Side-chain changes in a minibinder against ureidoglycolate lyase

The target was ureidoglycolate lyase from Saccharomycetales, with this sequence: MVLKTFETQGISEVEAELLTPEGFAPYGGVISADHQISTTKSSAANYGTATKVHKVAPIENAYAQCPSGKHATANWNIFRCKAPKHLISNKHDGSKAYLSQVLERHPYSTQTFVPMGQDLKKKSYLVIVAKTDESSDGRLPDPDTFKAFVCRGNQSVTYGRGTWHAPMVVIDEEIPHIDFAVFIHENGVPDEDVNECYFRPGVSIKYSIEKHAAKL

The starting minibinder had this sequence: SAAENLTAEQRADSRAYLQEILAEWAKHPTDDGEPGELSPILVEFMREALDDLDRVDAEEAAR

Predicted complex (target, then binder):
């Protein structure tokens, strides 16, 4: 059951930014070796053929706090995601827009999405998040706080426990799908595993596959 | 609406995609769906998107 459908006619378009650990930090962890190999604690591994970058995106299981008391299992799921063609449009300046209509959260677990088999450098998907509205006793997202990130095929995210996020949005329309390996704790009680909100007509997310400098 | 920012070919693709989803949903309609399932409210959003595609097609044909 959806907790609320928000009316969003007055919500400004959000411009997506490139995914960085710093920009995503309020929402969770990023797994992005390009950003972290030189800035995060690392050590030699595999007898000289690897570098281990430590603890880039912590995992949490908080099901000890769930109302039912039902224990969670740790699971890997596969999400095969397609570009949502009915929600993507072109803008005159060469950028694109996605109409974000759903946020969800997992109150008692982090959730990690790892794209499989993607081009390392290609802008492949969006990650969309929002802050919790504290005036709702932490129950609802704040629709004025949508933030979006353009993610490359070699980047993954861990949504923090209870972080409001959209379904993963494939923006590479030249491929049939992206398969994500997804790690989560879940107990099978629907209202404890996930909460949902809808947005009517939605929040517009502007993004570009081309570099900003090419638009000068 | 998003429909106004699409070419005729893109609108046709979007229409076919929406029609396929709605036809599949109609076989097994959801009430208060499981999390992540297509719900009656999201079906309304999709029908509104189809109406917008029809409106833009009609406006283009009238030019």
């Amino acid at each position: 059951m959806v907790l609320k459908t928000f009316e969003t006619q007055g919500i400004s378009e959000v411009e997506a930014e490139l995914l960085t650990p710093e920009g995503f930090a309020p929402y969770g962890g990023v797994i992005s070796a390009d950003h972290q190999i030189s800035t995060t604690k690392s050590s030699a591994a595999n007898y000289g053929t690897a570098t281990k970058v430590h603890k880039v995106a912590p995992i949490e299981n908080a099901y000890a706090q769930c109302p039912s008391g039902k224990h969670a299992t740790a699971n890997w799921n596969i999400f095969r995601c397609k570009a949502p063609k009915h929600l993507i449009s072109n803008k005159h300046d060469g950028s694109k827009a996605y109409l974000s209509q759903v946020l969800e959260r997992h109150p008692y677990s982090t959730q990690t999405f790892v794209p499989m088999g993607q081009d390392l450098k290609k802008k492949s998907y969006l990650v969309i998040v929002a802050k919790t509205d504290e005036s709702s006793d932490g129950r609802l997202p704040d629709p004025d706080t949508f933030k979006a990130f353009v993610c490359r095929g070699n980047q993954s995210v861990t949504y923090g426990r209870g972080t409001w996020h959209a379904p993963m949005v494939v923006i590479d329309e030249e491929i049939p799908h992206i398969d994500f390996a997804v790690f989560i704790h879940e107990n099978g009680v629907p209202d404890e595993d996930v909460n949902e909100c809808y947005f009517r007509p939605g929040v517009s997310i502007k993004y570009s596959i081309e570099k900003h400098a090419a638009k000068l | 609406s998003a429909a106004e920012n699409l070419t005729a070919e893109q609108r046709a693709d979007s229409r076919a995609y929406l029609q396929e989803i709605l036809a599949e949903w109609a076989k097994h309609p959801t009430d208060d769906g499981e999390p992540g399932e297509l719900s009656p409210i999201l079906v309304e959003f999709m029908r509104e998107a189809l109406d917008d595609l029809d409106r833009v097609d009609a406006e283009e044909a009238a030019r």

Every structure and every effect on binding was computed, not measured.

The first candidate carried Phe45Trp, in the binder's second helix, where phenylalanine lay against the target's Gln101, Tyr198, Phe199 and Arg200. The variant was a keeper, predicted to bind far better, and it became the working design. Tryptophan kept those neighbors and also reached target Thr5, so its larger ring probably covered this surface more fully. Elsewhere, the backbone of binder Asn5 gained a hydrogen bond to target Asn90, while binder Ser39 lost its packing against target Tyr198.

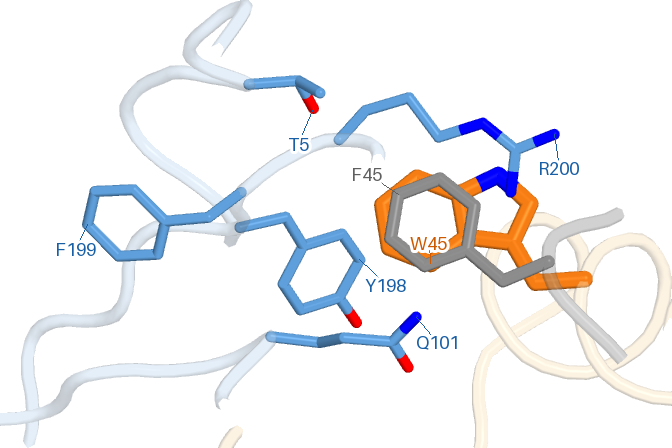
Phe45Trp, with the old side chain in gray, the new one in orange, and target Thr5, Gln101, Tyr198, Phe199 and Arg200 in blue. Here and below, any dashes link polar atoms that lie close in one sampled model; the discussion ignores those that don't recur across predictions.

Asp13Ala changed a first-helix residue that only grazed target Lys85. Predicted binding fell sharply, and the change was discarded. The candidate could not be placed on the target with confidence, and so faint an original contact did not explain so large a loss.

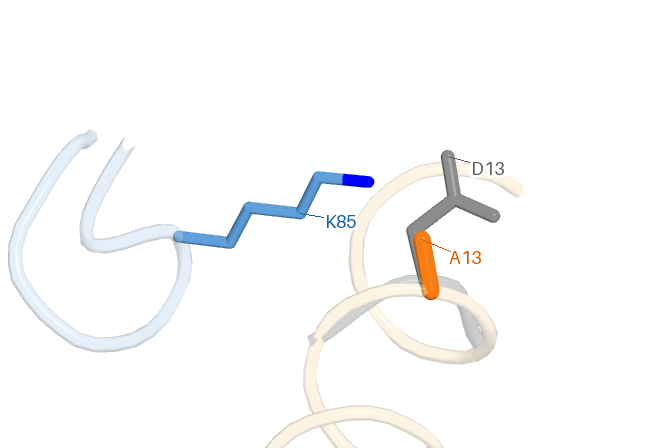
Asp13Ala, laid onto the earlier design's pose, beside target Lys85.

Ser14Ala altered the next residue of that helix, which rested against target Lys85. The computed call was favorable, and the change joined the working design. Alanine still met Lys85, although binder Met46 lost contact with target His86. No added contact accounted for the gain, but alanine favors a helix more than serine does, and its methyl group may have suited the hydrocarbon part of the lysine.

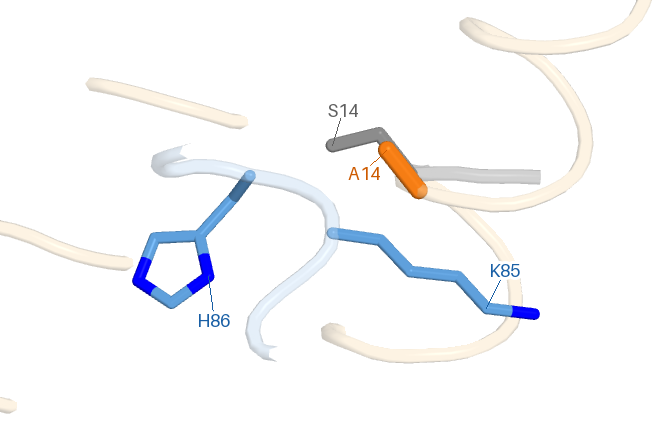
Ser14Ala, with target Lys85 and His86.

Trp45Gln replaced the binder ring that spanned target Thr5, Gln101, Tyr198, Phe199 and Arg200. Against the working design, the predicted outcome was a large loss, so tryptophan stayed. No reliable pose emerged. A flexible, polar glutamine presumably could not supply the broad, flat surface that phenylalanine had offered and tryptophan had extended.

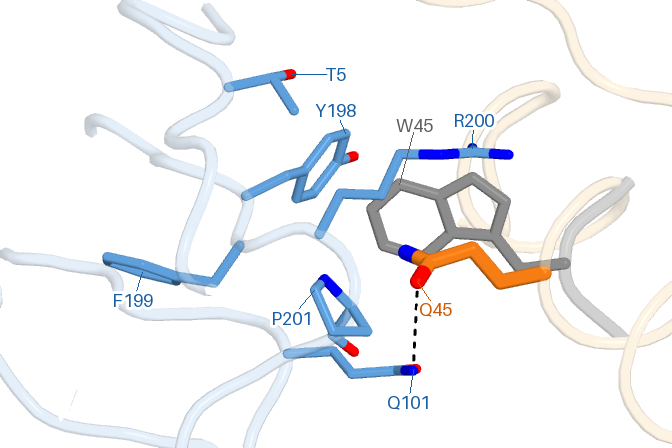
Trp45Gln, with target Thr5, Gln101 and Tyr198 through Pro201.

Leu42Phe put a ring at a second-helix position where leucine sat against target Val102 and Tyr198. This variant was one to drop, with far weaker binding predicted. Phenylalanine touched the same residues, but the backbone of binder Gly36 lost its hydrogen bond to target Glu196, and binder Trp45 came away from target Phe199. The site seemed to fit leucine closely, so that a different shape disturbed the contacts around it.

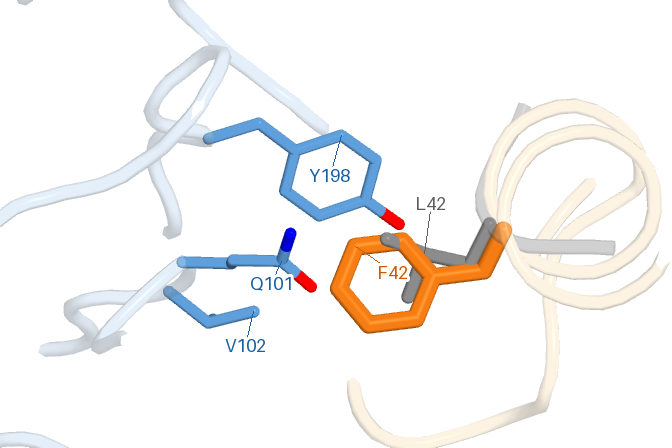
Leu42Phe, with target Gln101, Val102 and Tyr198.

The next candidate combined Leu6Ser and Ile41Trp. Leu6, in the binder's opening loop, lay against target Ser89, and Ile41, in the second helix, against target Tyr198. Modelled binding went down steeply, and neither change was kept. There was no trustworthy pose to inspect. Serine may have given up useful packing, or tryptophan may have crowded Tyr198, but the two effects could not be separated.

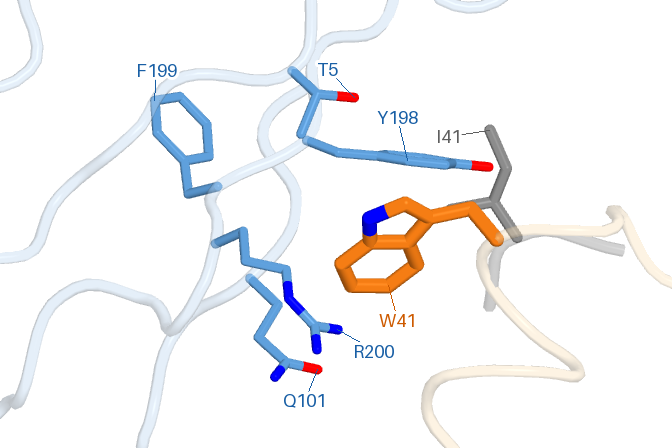
Ile41Trp, laid onto the earlier design's pose, with target Thr5, Gln101, Tyr198, Phe199 and Arg200.

Asn5Leu changed an opening-loop residue whose backbone was hydrogen-bonded to target Asn90. The call on predicted binding was unfavorable, and asparagine remained. Leucine preserved the backbone-to-backbone bond and added packing against target Ser89, but a further backbone bond to Asn90 disappeared. A side chain can influence how its backbone lies, and the new packing perhaps failed to repay a less suitable loop shape.

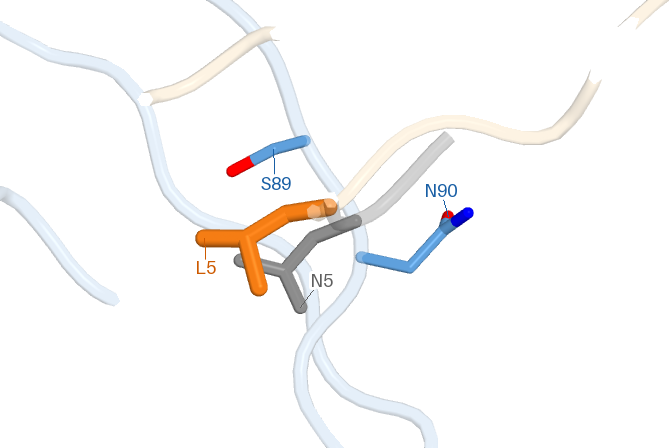
Asn5Leu, with target Ser89 and Asn90.

Glu48Lys reversed the charge of a second-helix residue that formed a salt bridge with target Arg200. Compared with the working design, the result was a heavy loss in expected binding, and glutamate was retained. The candidate had no dependable placement on the target. The likely cause was electrostatic, since an attraction to the arginine had been exchanged for a pairing of positive charges.

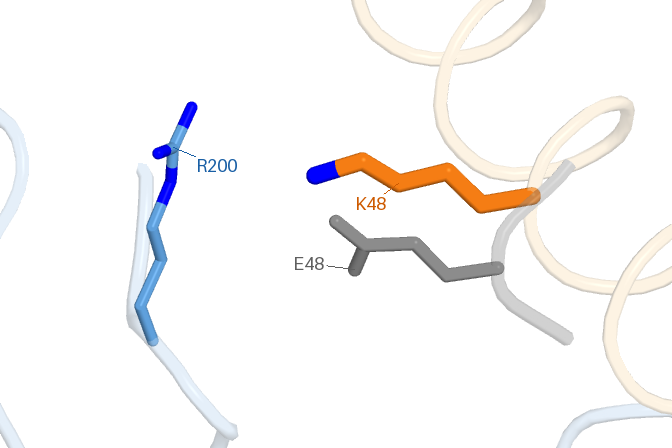
Glu48Lys, with target Arg200.

Asp13Tyr and Glu20Gln came together in the first helix, where Asp13 brushed target Lys85 and Glu20 brushed target Lys82. The variant was predicted to bind far worse and was dropped. Tyrosine settled against Lys85, while glutamine remained at the fringe of Lys82. These contacts did not account for the loss, and neither change could be blamed alone. Closer packing at one spot was no guarantee of a better design.

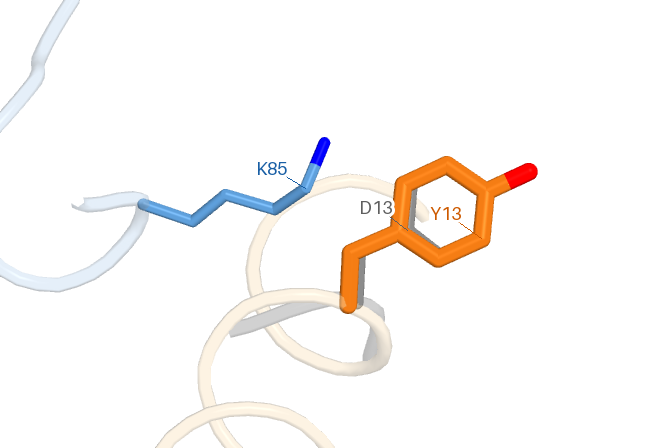
Asp13Tyr, with target Lys85.

Ile41Asp placed an acid in the second helix, where isoleucine leaned on target Tyr198. Computed binding dropped a long way, and the working design kept isoleucine. The pose was too uncertain to show new contacts. Aspartate is short, charged and costly to withdraw from water, which probably made it a poor substitute for a hydrocarbon side chain beside the tyrosine ring.

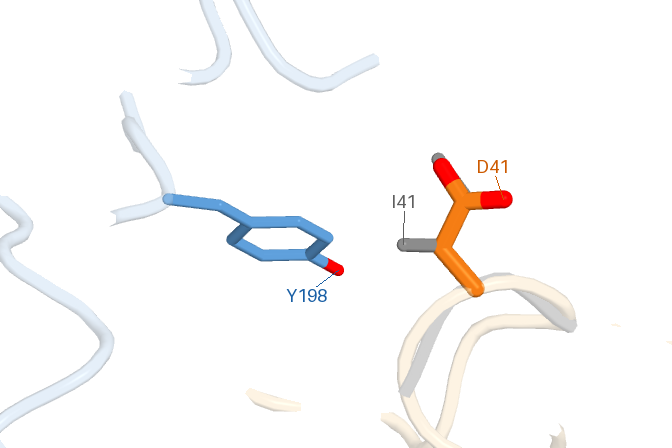
Ile41Asp, laid onto the earlier design's pose, beside target Tyr198.

Ala2Pro and Leu6Gln both fell in the opening loop. Ala2 had only glancing contact with target His86 and Ser89, while Leu6 rested on Ser89. The prediction for the pair was favorable, and both changes were carried forward. Proline nestled against target Leu87 and Leu99. Glutamine kept the Ser89 contact and hydrogen-bonded to the backbone of target Lys85 and Ile88, and binder Ala14 gained contact with target His86. Proline may have stiffened the loop while covering a nonpolar patch, and the glutamine amide may have anchored it, but the credit belonged to the pair.

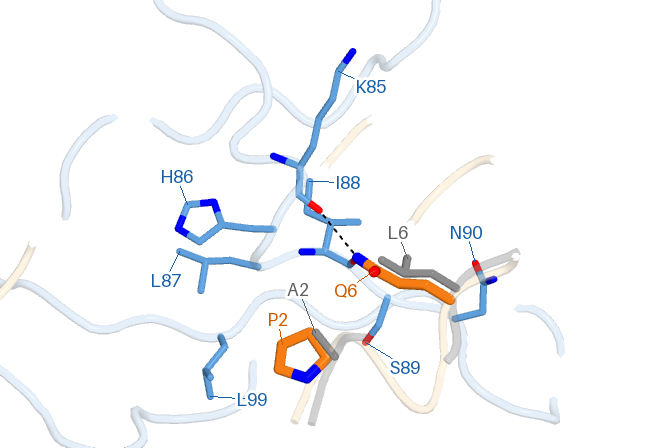
Ala2Pro and Leu6Gln, with target Lys85 through Asn90 and Leu99.

Asp32Gly removed a side chain from the loop between the binder's helices, where aspartate scarcely reached target Met1. Relative to the working design, the predicted outcome was a gain, and the change was adopted. Glycine made only marginal contact with target Met1 and Glu196, so the contacts offered little explanation. It may have let the loop turn more easily, or removed an unhelpful negative charge near Glu196.

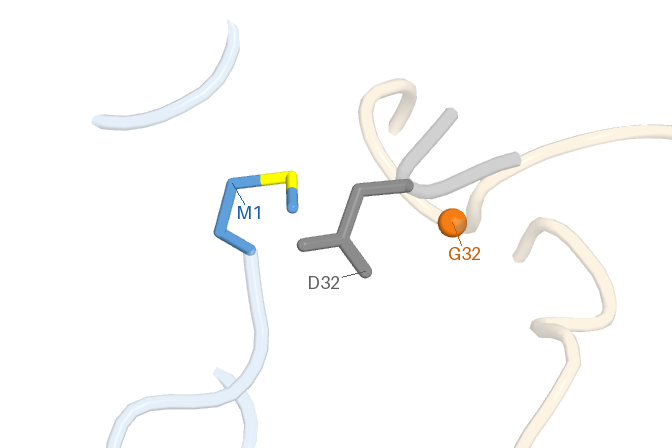
Asp32Gly, with target Met1.

Another candidate paired Pro2Val with Leu42Glu. Pro2, in the opening loop, covered target Leu87 and Leu99, and Leu42, in the second helix, met target Val102 and Tyr198. The variant was rejected, as it was expected to bind far worse. Valine kept the proline's partners. Glutamate lay against Tyr198 and hydrogen-bonded to it, but no longer met Val102. Binder Gly36 also lost its backbone bond to target Glu196, and binder Trp45 lost target Thr5 and Phe199. The resemblance to Leu42Phe made position 42 the likelier cause, though neither change was tried alone.

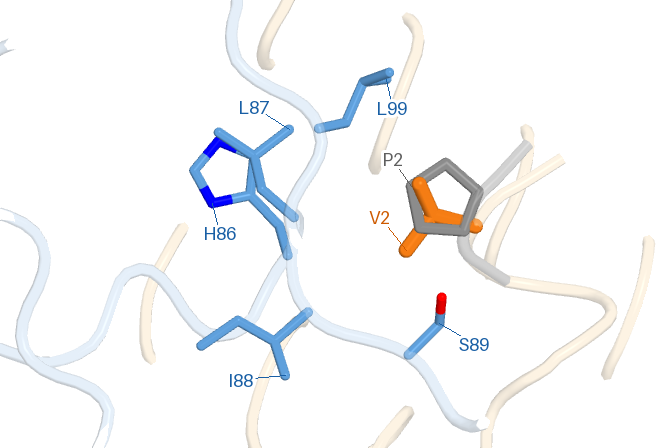
Pro2Val, with target His86, Leu87, Ile88, Ser89 and Leu99.

Tyr17Arg replaced a first-helix ring that lay across target Pro84, Lys85 and His86. Predicted binding stayed about where it was, and the working design kept tyrosine. Arginine rested against target Lys82 and hydrogen-bonded to the backbone of target Ala83, but brought its positive charge close to Lys85. Meanwhile, binder Asp13 gained a salt bridge with that lysine. The new polar contacts may have roughly offset the repulsion and the lost ring packing.

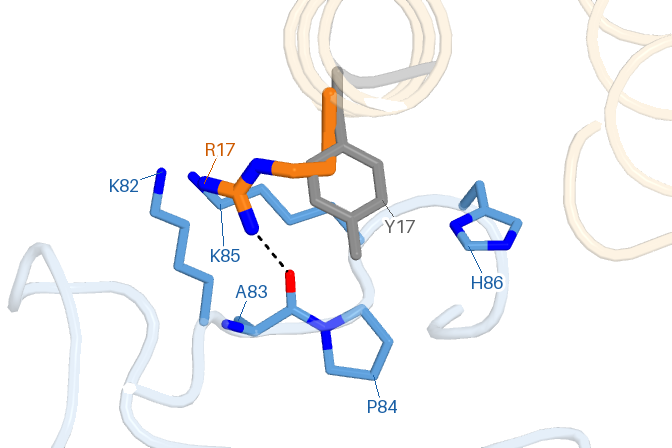
Tyr17Arg, with target Lys82, Ala83, Pro84, Lys85 and His86.

Asp13Arg reversed the charge of the first-helix residue that skimmed target Lys85. The computed call was neutral, and aspartate stayed. Arginine likewise hardly met Lys85, while binder Tyr17 gained contact with target Lys82 and lost it with target His86. A negative charge at position 13 therefore appeared dispensable. The contacts left open why arginine was tolerated when alanine, in an earlier working design, was not.

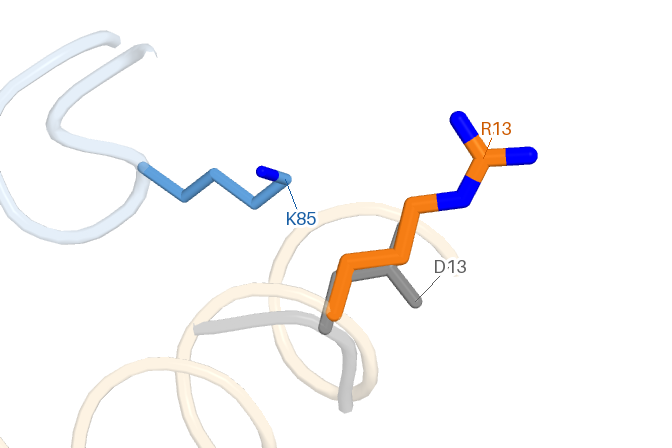
Asp13Arg, with target Lys85.

Glu34Gln and Pro35Gly altered the loop between the helices. Glu34 lay just within reach of target Pro190 and Glu196, and Pro35 sat against target Pro190 and Val194. Set against the working design, the predicted outcome was a wash, and neither change was taken up. Glutamine kept the same faint contacts, while glycine only grazed Val194 and Glu196. The proline's packing perhaps contributed little, although one change could have masked the other.

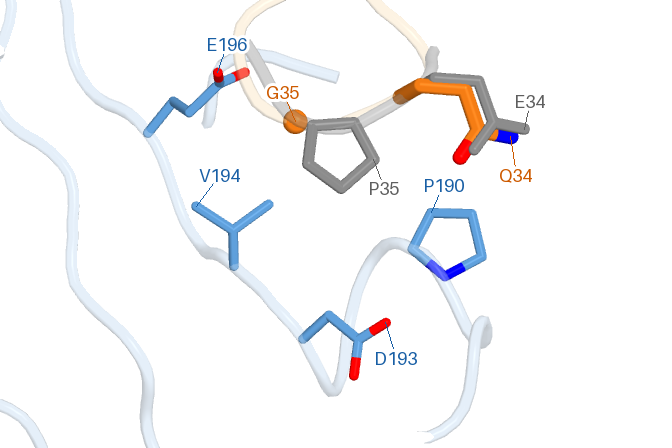
Glu34Gln and Pro35Gly, with target Pro190, Asp193, Val194 and Glu196.

The best design overall carried Ala2Pro, Leu6Gln, Ser14Ala, Asp32Gly and Phe45Trp. It was predicted to bind far better than the starting design, and its interface was modelled with confidence.

Its sequence was: SPAENQTAEQRADARAYLQEILAEWAKHPTDGGEPGELSPILVEWMREALDDLDRVDAEEAAR

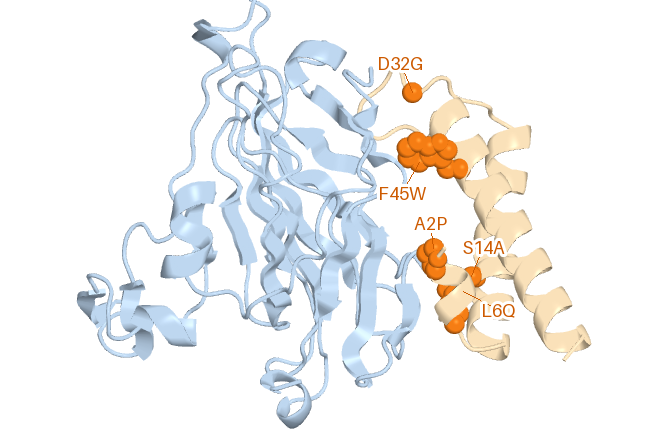
The whole final complex, with the target in pale blue, the binder in pale orange, and the side chains that differ from the start as orange spheres.

Taken together, the predictions favored a binder that held two regions of the target. Around target Tyr198 and Arg200, the binder's second helix did best with a broad aromatic side chain at position 45, where tryptophan gave the only large gain. Beside it, the predictions favored a nonpolar isoleucine at 41 against Tyr198, a leucine at 42 against target Val102 and Tyr198, and a glutamate at 48 to pair with Arg200.

Along target Pro84 to Asn90, they favored a mixture of packing and hydrogen bonds. Binder Pro2 and Gln6, supported as a pair, covered target Leu87 and Leu99 and bonded to the target's backbone. Binder Asn5 held target Asn90, as did binder Gln10, which was never varied. A small alanine suited position 14, while position 17 accepted tyrosine or arginine. Between the helices, glycine was preferred to aspartate at 32, and positions 34 and 35 tolerated a joint change.

The predictions argued against glutamine in place of the ring at binder position 45, an acid at 41, a ring or probably an acid at 42, a positive charge at 48, leucine at 5 and alanine at 13. They favored added contact mainly where the surrounding interface stayed largely intact.